Substitutions in an antibody against an LprI family lysozyme inhibitor

The target was an LprI family lysozyme inhibitor from Xanthomonadaceae, possibly a single domain of it: MEANNRDAAVLRPDYQACIAASGGVTPVMQDCIEAEAEFQAGRLASVYAKLLALLSAGNRAALESEQSAWMREKDAACAWNADEEGQGQRLEGNECALQMTASRADTLEKRLQSP

The starting antibody Fv (heavy chain H:, light chain L:, each numbered sequentially; target residues unprefixed) was: VH: EVQLQQSGPELVQPGASVKISCKTSGYTFTILLFHWVKQSHGKSLEWIGGIFLLQGATSYKQSFKDKATLTVDKSSSTAYMELNSLTSEDSAVYYCATIDLDYWGQGTLVTVSA VL: DILLTQSPAILSVSPGERVSFSCRASQSIDNMLHWFQQRINGSPRLLIEYASTSASGIPSRFSGSGSGTDFTLTINSVESEDIADYYCQQNQDAPSTFGSGTKLEIK

In silico complex, binder last:
């Protein structure tokens, strides 16, 4: 997904402030990413649940299949190999997952607003 | 293999500005954090700040907040550092590096002549 | 800011000798201490991360130890290619900081 997507998802100002205060300290930057990822995952879960509640049985099954495929795509695109790469690659993989989660939530929110 | 290629040396007058580039290649992720580091007269290393390539999020050491401006051009995978209002104290080699500090550019010598 | 004090400033040894570099932190940084080598006219090169873990491609003669405030880099048997400056760096508290360095000379 990230290979062809040039735009970053919009994240909360709290994320930017957290990164700004990190002072180049990797564990602090990891915490910033984790906090925003928790927020965006909750946002995604909420909009996903709302869409499922509105859909017919067939359309719910289709959405469930889409979500499973999206999760596999995210895991593959953001993979990090601990045996061959350092902690910076872990941070970059987590940021990749955060971006994809926020983008997915944006996409599903648009679908909720335009049934 | 990751490579960081920096722009060439700069000889400038006091009060001028310079903009140093750091182009990355060979990286498999599109999300990359760059650190910038100052090394005065072959001795001390000092962290200046960092920037995420994709988002442009930045963090600065307090002493460099009014001296350095970090930007990125994600279409060319290039990070930039602009140093303003140069004085002789800014004469140094400046490095870019990846988040783990495991890949470093070759360094850019900035000399501010009196 | 966390101050990292490296001692001595200069180490002068013969090839094959064992040598140790000291780095002391002004407050506990747990194991968040990294070691770098910088040869003349070269960029810094990561040697040891998290006090004791060798970076990729680093010769086995390099090792690190310590935690808290006292850290040591050791070269088990010095080779002529090890002539360089050595720096420690902490990544526990903002801003990330480096030590003043130790120069290794070969007699």
């Amino acid at each position: 997904m990230e290979a062809n997507n040039r735009d970053a998802a919009v994240l909360r100002p709290d994320y930017q402030a957290c990164i700004a205060a990190s002072g180049g300290v990797t564990p602090v930057m990891q915490d910033c990413i984790e906090a925003e990822a928790e927020f965006q995952a909750g946002r995604l879960a909420s909009v996903y649940a709302k869409l499922l509640a509105l859909l017919s049985a067939g359309n719910r099954a289709a959405l469930e299949s889409e979500q499973s495929a999206w999760m596999r795509e995210k895991d593959a695109a953001c993979a990090w190999n601990a045996d061959e790469e350092g902690q910076g690659q872990r941070l970059e993989g987590n940021e990749c997952a955060l971006q994809m989660t926020a983008s997915r939530a944006d996409t599903l929110e648009k679908r909720l607003q335009s049934p | 293999e990751v490579q960081l290629q920096q722009s060439g040396p700069e000889l400038v007058q006091p009060g001028a500005s310079v903009k140093i580039s750091c182009k990355t290649s060979g990286y498999t992720f599109t999300i990359l954090l760059f650190h910038w580091v100052k090394q005065s007269h072959g001795k001390s290393l000092e962290w200046i700040g960092g920037i995420f390539l994709l988002q442009g999020a930045t963090s600065y050491k307090q002493s460099f907040k009014d001296k350095a401006t970090l930007t990125v051009d994600k279409s060319s995978s290039t990070a930039y550092m602009e140093l303003n209002s140069l004085t002789s104290e800014d004469s140094a080699v400046y490095y870019c590096a990846t988040i783990d500090l495991d890949y470093w550019g070759q360094g850019t010598l900035v000399t501010v002549s009196a | 800011d966390i101050l990292l004090t490296q001692s001595p400033a200069i180490l002068s040894v013969s090839p094959g000798e064992r040598v140790s570099f000291s780095c002391r932190a002004s407050q506990s940084i747990d194991n968040m201490l990294h070691w770098f080598q910088q040869r003349i006219n070269g960029s810094p090169r990561l040697l040891i991360e998290y006090a004791s873990t060798s970076a990729s491609g680093i010769p086995s003669r390099f090792s690190g130890s310590g935690s808290g405030t006292d850290f040591t880099l050791t070269i088990n048997s010095v080779e002529s290619e090890d002539i360089a400056d050595y720096y420690c760096q902490q990544n526990q508290d903002a801003p990330s900081t480096f030590g003043s360095g130790t120069k290794l000379e070969i007699k």

All structures and effects on binding described here came from prediction, not from experiment.

The first variant combined H:L32K and L:N91A. H:Leu32 had only grazed Glu92, whereas L:Asn91 lay against Val25 and hydrogen-bonded to Thr26. Computed binding went down. The lysine rested on Glu92, but the alanine merely brushed Val25 and Pro27. Losing the Thr26 bond was a plausible cause, although the substitutions were not separated.

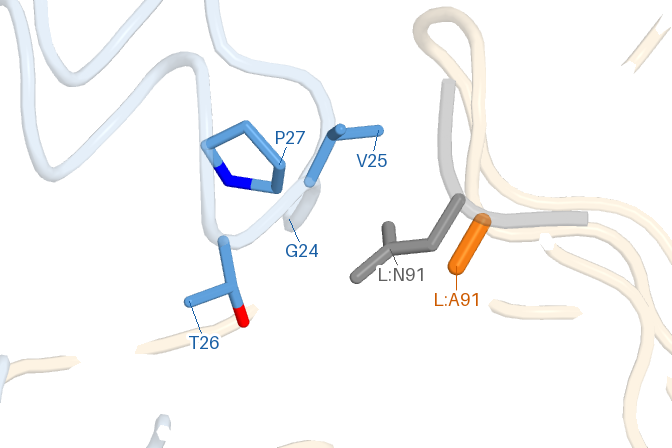
L:N91A beside Val25, Thr26 and Pro27, with the old side chain gray, the new one orange and target residues blue. In every panel, a dashed line is a polar contact in that particular model; the text goes by what most predictions agree on, which may be fewer bonds.

L:N91S alone replaced the same asparagine, the partner of Val25 and Thr26, with a smaller polar residue. It was computed to be unfavorable. Serine scarcely met Val25 and Pro27, and its hydroxyl was probably too close to the backbone to reach Thr26.

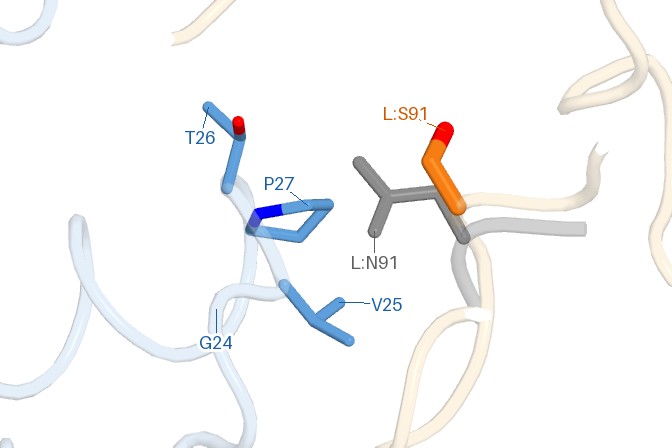
L:N91S with Val25, Thr26 and Pro27.

L:N91Y set an aromatic ring in place of the amide that bonded to Thr26. This was expected to reduce affinity. Tyrosine kept the Val25 contact without the hydrogen bond, suggesting that bulk could not replace a well-placed polar group. The starting design remained the incumbent.

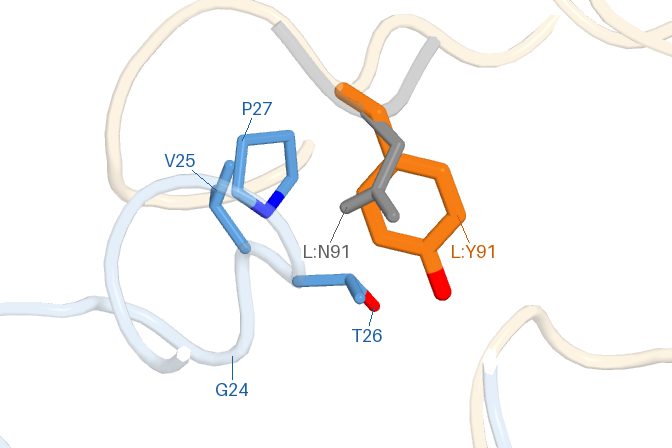
L:N91Y near Val25 and Thr26.

In CDR-H2, H:Q55S shortened a side chain that had leaned on Leu11 and Gln99. Computed binding went up, and the variant became the incumbent. Serine only skimmed Leu11, Tyr15, Gln16, Glu95 and Gln99, while elsewhere H:Asp102 gained a hydrogen bond to Gln89. The smaller residue may have let the antibody settle differently, since its own contacts did not explain the gain.

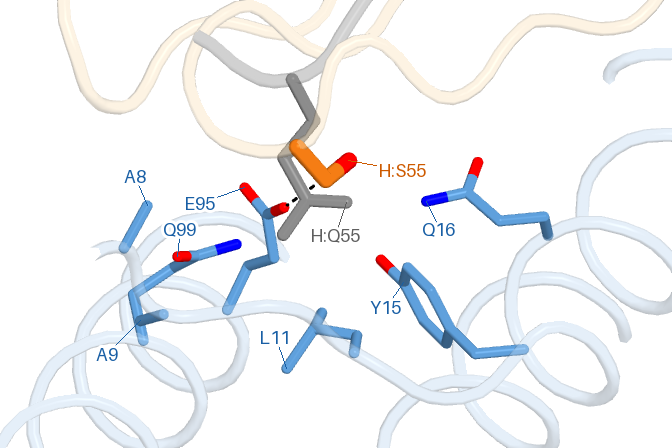
H:Q55S among Leu11, Tyr15, Gln16, Glu95 and Gln99.

The next variant carried H:S59Q, H:I99N, H:D100L and L:N91Y. H:Ser59 had hydrogen-bonded to the backbone of Ile19, Ala20 and Gly23, and H:Ile99 had touched Gly88, Leu91 and Glu92. H:Asp100 lay on Gly88, and L:Asn91 held Val25 and Thr26. Computed binding fell sharply, and no reliable complex emerged. Glutamine may have been too long for serine's niche, but only L:N91Y had been shown to be unfavorable alone.

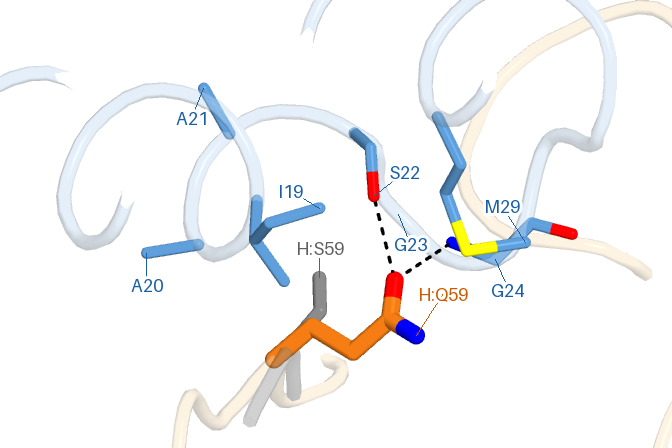
H:S59Q beside Ile19, Ala20 and Gly23.

H:L32Y, H:L54S, H:A57F and L:N91V together altered residues that had contacted, respectively, Glu92, Gln99, Ile19 and the Val25–Thr26 pair. The set was computed to be strongly unfavorable, and its placement on the target was uncertain. Valine could not supply asparagine's side-chain hydrogen bonding, and phenylalanine might have crowded Ile19, though neither effect was isolated.

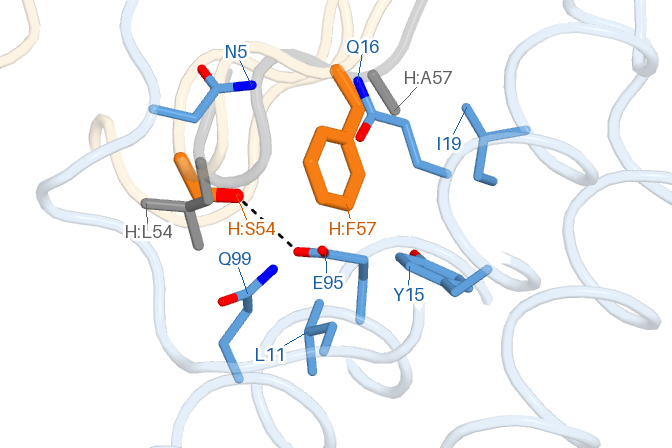
H:A57F and H:L54S with Tyr15, Gln16, Ile19 and Gln99.

H:F52H was paired with H:D102S. H:Phe52 had nestled against Ile19, Met29, Ile33 and Glu95, and H:Asp102 had bonded to Gln89. The pair was expected to reduce affinity greatly, and the model found no dependable binding mode. A smaller, more polar ring probably suited this largely hydrophobic patch poorly, although the serine may also have contributed.

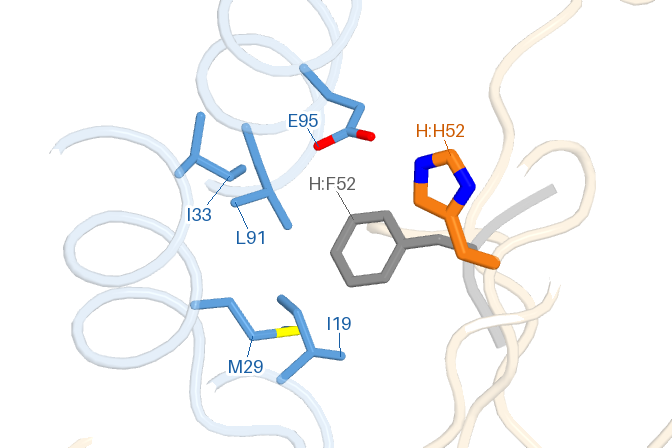
H:F52H facing Ile19, Met29, Ile33 and Glu95.

H:F52N changed the same ring on the hydrophobic patch, this time with L:M32Y, where methionine had touched Pro27. Computed binding went down steeply, leaving no trustworthy contacts to examine. A small amide would cover nonpolar surface poorly, but the tyrosine's share of the loss was unknown.

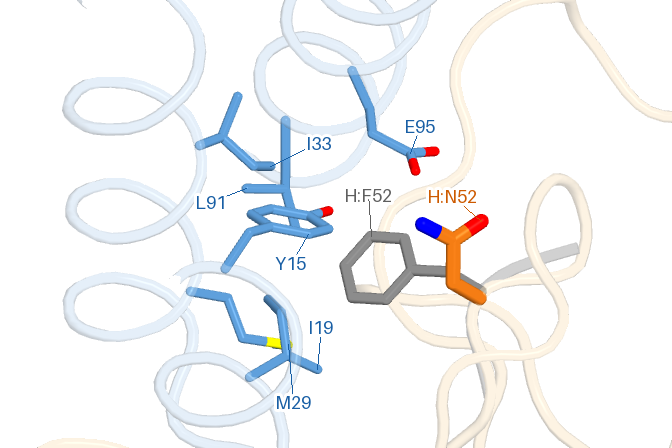
H:F52N, laid onto the incumbent's pose, with Ile19, Met29 and Ile33.

In CDR-H3, H:D100R reversed the charge of the aspartate resting on Gly88. It was computed to be unfavorable. Arginine touched Gly88 and Gln89 and hydrogen-bonded to the latter, while H:Asp102 lost its own bond to Gln89. The new interaction thus appeared to displace an existing one rather than add to it.

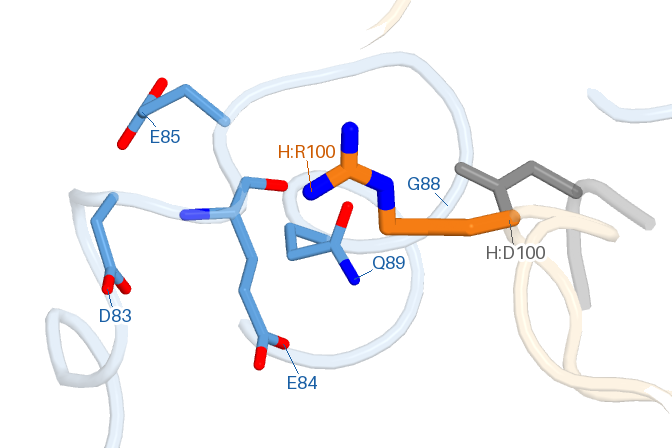
H:D100R near Glu85, Gly88 and Gln89.

H:S55T added a methyl group to the serine that lightly touched Leu11, Tyr15, Gln16, Glu95 and Gln99. Computed binding went down. Threonine formed a hydrogen bond to Glu95, but the bond from H:Asp102 to Gln89 disappeared. As both threonine and glutamine fared worse than serine, this position seemed to prefer little bulk.

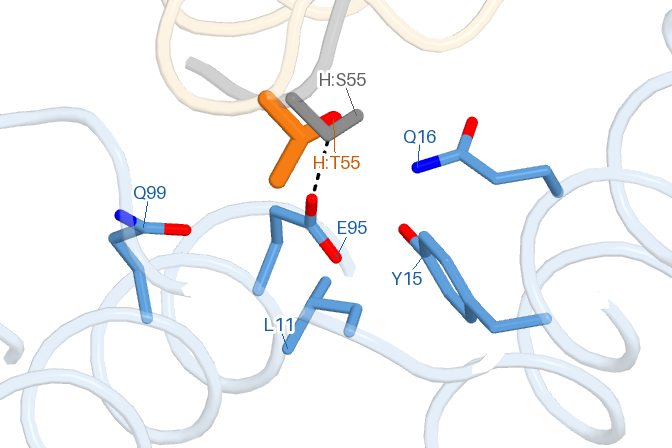
H:S55T with Tyr15, Glu95 and Gln99.

Another variant joined H:Y27R, H:D100R, L:Y50R and L:S96A. In the incumbent, H:Tyr27 had no stable partner, H:Asp100 touched Gly88, L:Tyr50 lay against Gln87, and L:Ser96 shared a backbone hydrogen bond with Gly23. The combination was expected to reduce affinity. H:Arg27 remained unengaged, and H:Arg100 bonded to the Glu85 backbone while touching Gly86 and Gly88. L:Arg50 hardly reached Gln87, and L:Ala96 kept the Gly23 bond, which needed no side chain. Weaker Gln87 contact may have compounded the already unfavorable H:D100R.

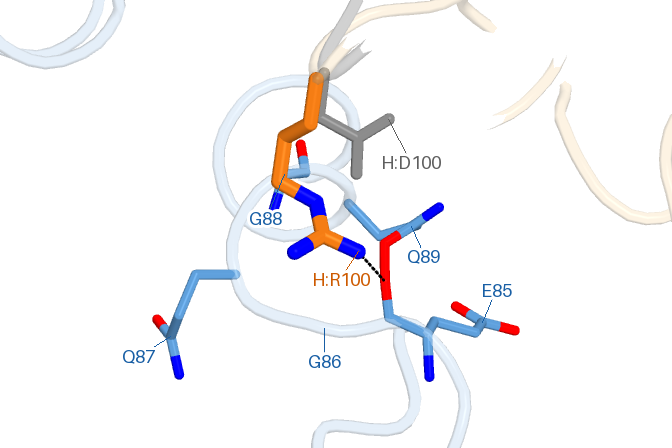
H:D100R alongside Glu85, Gly86 and Gly88.

H:A57T enlarged the alanine that sat on Ile19. Computed binding declined. Threonine still met Ile19 and H:Phe52 gained contact with Leu91, but H:Asp102 no longer bonded to Gln89. A branched, polar residue may have nudged the interface, though the contacts gave no clear explanation.

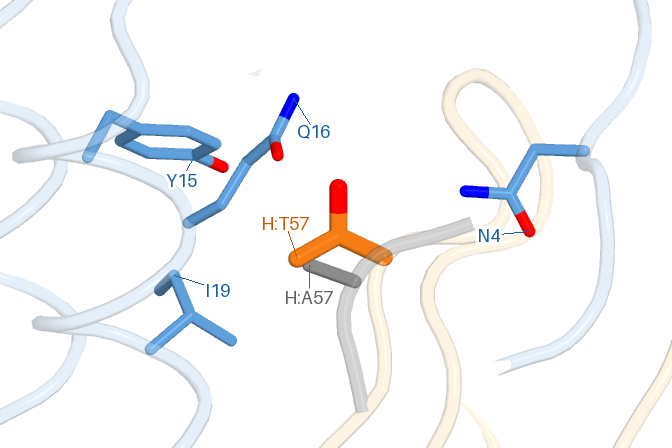
H:A57T next to Tyr15, Gln16 and Ile19.

H:F52Y added a hydroxyl to the ring contacting Ile19, Met29, Ile33 and Glu95. The substitution was computed to be unfavorable. Tyrosine retained Ile19 and Glu95 but lost Met29 and Ile33, probably because its polar tip was poorly tolerated among those nonpolar side chains.

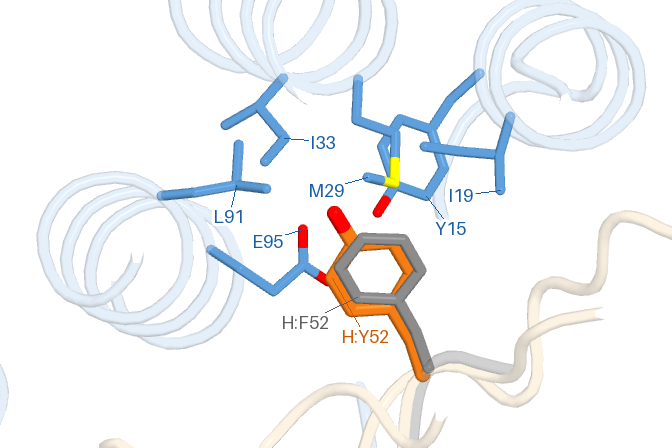
H:F52Y with Ile19, Met29, Ile33 and Glu95.

H:F52W and H:D100E enlarged both the ring on that patch and the acidic residue on Gly88. Together they were expected to enhance affinity, and this variant became the incumbent. Tryptophan kept phenylalanine's partners and added Leu91. Glutamate, longer by a methylene, hydrogen-bonded to Thr26 and touched Gly88 and Leu91. Broader hydrophobic cover, the new bond, or both apparently outweighed the loss of the bond between H:Asp102 and Gln89.

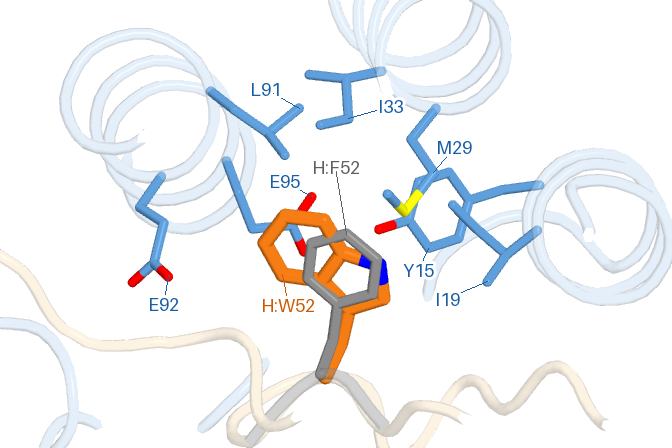
H:F52W among Ile19, Met29, Ile33, Leu91 and Glu95.

H:L32Y, H:L54F, H:D102E and L:A94P followed. H:Leu32 now bonded to Glu92 through its backbone and touched Glu95 and Cys96, while H:Leu54 lay on Gln99. H:Asp102 had no lasting contact, and L:Ala94 only brushed Ala21, Ser22, Gly23 and Val25. Computed binding went up, and all four were carried forward. The aromatic residues kept the leucines' partners, glutamate restored the Gln89 hydrogen bond, and proline settled against Ser22 and Val25. Longer reach and a stiffer CDR-L3 were plausible reasons, but no substitution could be credited individually.

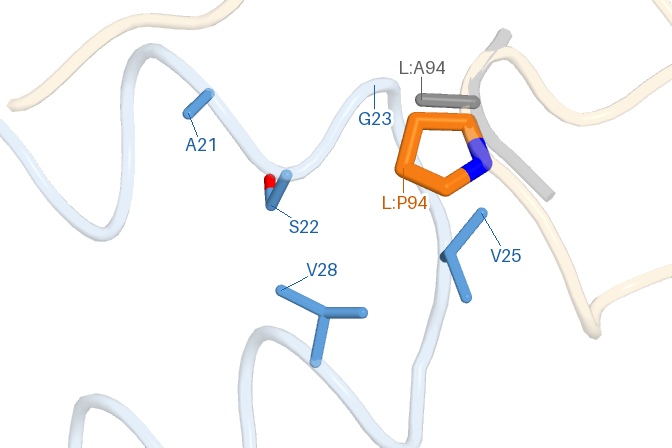
L:A94P beside Ser22, Gly23 and Val25.

H:L33F, H:W52F, H:F54N and L:P95T were then introduced together. H:Leu33 had touched Met29 and bonded to Glu92 through its backbone, H:Trp52 had covered the hydrophobic patch, H:Phe54 had met Gln99, and L:Pro95 had grazed Gly23 and Val25. The variant was computed to be highly unfavorable and could not be placed with confidence. Phenylalanine had been tolerated at H:52 earlier, so that reversion alone seemed an unlikely cause. Crowding at Met29 or a loosened CDR-L3 might have contributed.

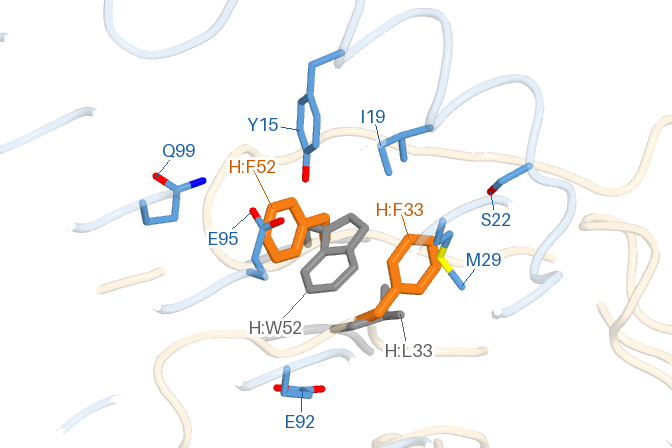
H:W52F and H:L33F, laid onto the incumbent's pose, with Ile19, Met29, Glu92 and Glu95.

The best design therefore carried H:L32Y, H:F52W, H:L54F, H:Q55S, H:D100E, H:D102E and L:A94P. It had a confidently modelled interface and far better computed binding than the start. Its sequence was: VH: EVQLQQSGPELVQPGASVKISCKTSGYTFTIYLFHWVKQSHGKSLEWIGGIWLFSGATSYKQSFKDKATLTVDKSSSTAYMELNSLTSEDSAVYYCATIELEYWGQGTLVTVSA VL: DILLTQSPAILSVSPGERVSFSCRASQSIDNMLHWFQQRINGSPRLLIEYASTSASGIPSRFSGSGSGTDFTLTINSVESEDIADYYCQQNQDPPSTFGSGTKLEIK

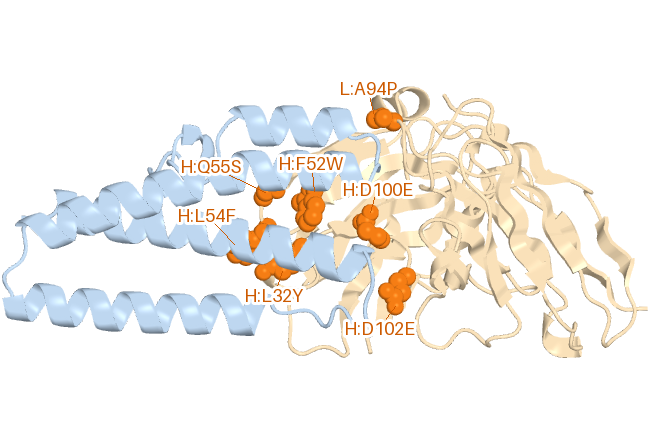
The whole final complex, with the target pale blue, the antibody pale orange and side chains differing from the start as orange spheres.

For this target, the predictions favored a large, mostly nonpolar ring at H:52, ultimately tryptophan, covering Ile19, Met29, Ile33 and Leu91, with H:Leu33 also on Met29. Nearby they favored small residues: serine at H:55, alanine at H:57 and the retained H:Ser59 against the backbone of Ile19, Ala20 and Gly23. Polar groups of suitable reach did the hydrogen bonding, with L:Asn91 and H:Glu100 engaging Thr26, H:Glu102 engaging Gln89, and L:His34, L:Glu49 and L:Tyr50 holding Gln87. Supporting contacts came from H:Trp47 on Gly23 and Gly24, H:Ile99 on Gly88, Gln89 and Glu92, and L:Pro94 on Ser22 and Val25, while the backbone of H:32 and H:33 bonded to Glu92.

The predictions disfavored replacing L:Asn91, putting tyrosine or smaller polar residues at H:52, adding bulk at H:55 or H:57, and placing arginine at H:100. A new hydrogen bond did not by itself raise computed binding, and the favored variants kept the hydrophobic patch covered and Thr26 engaged.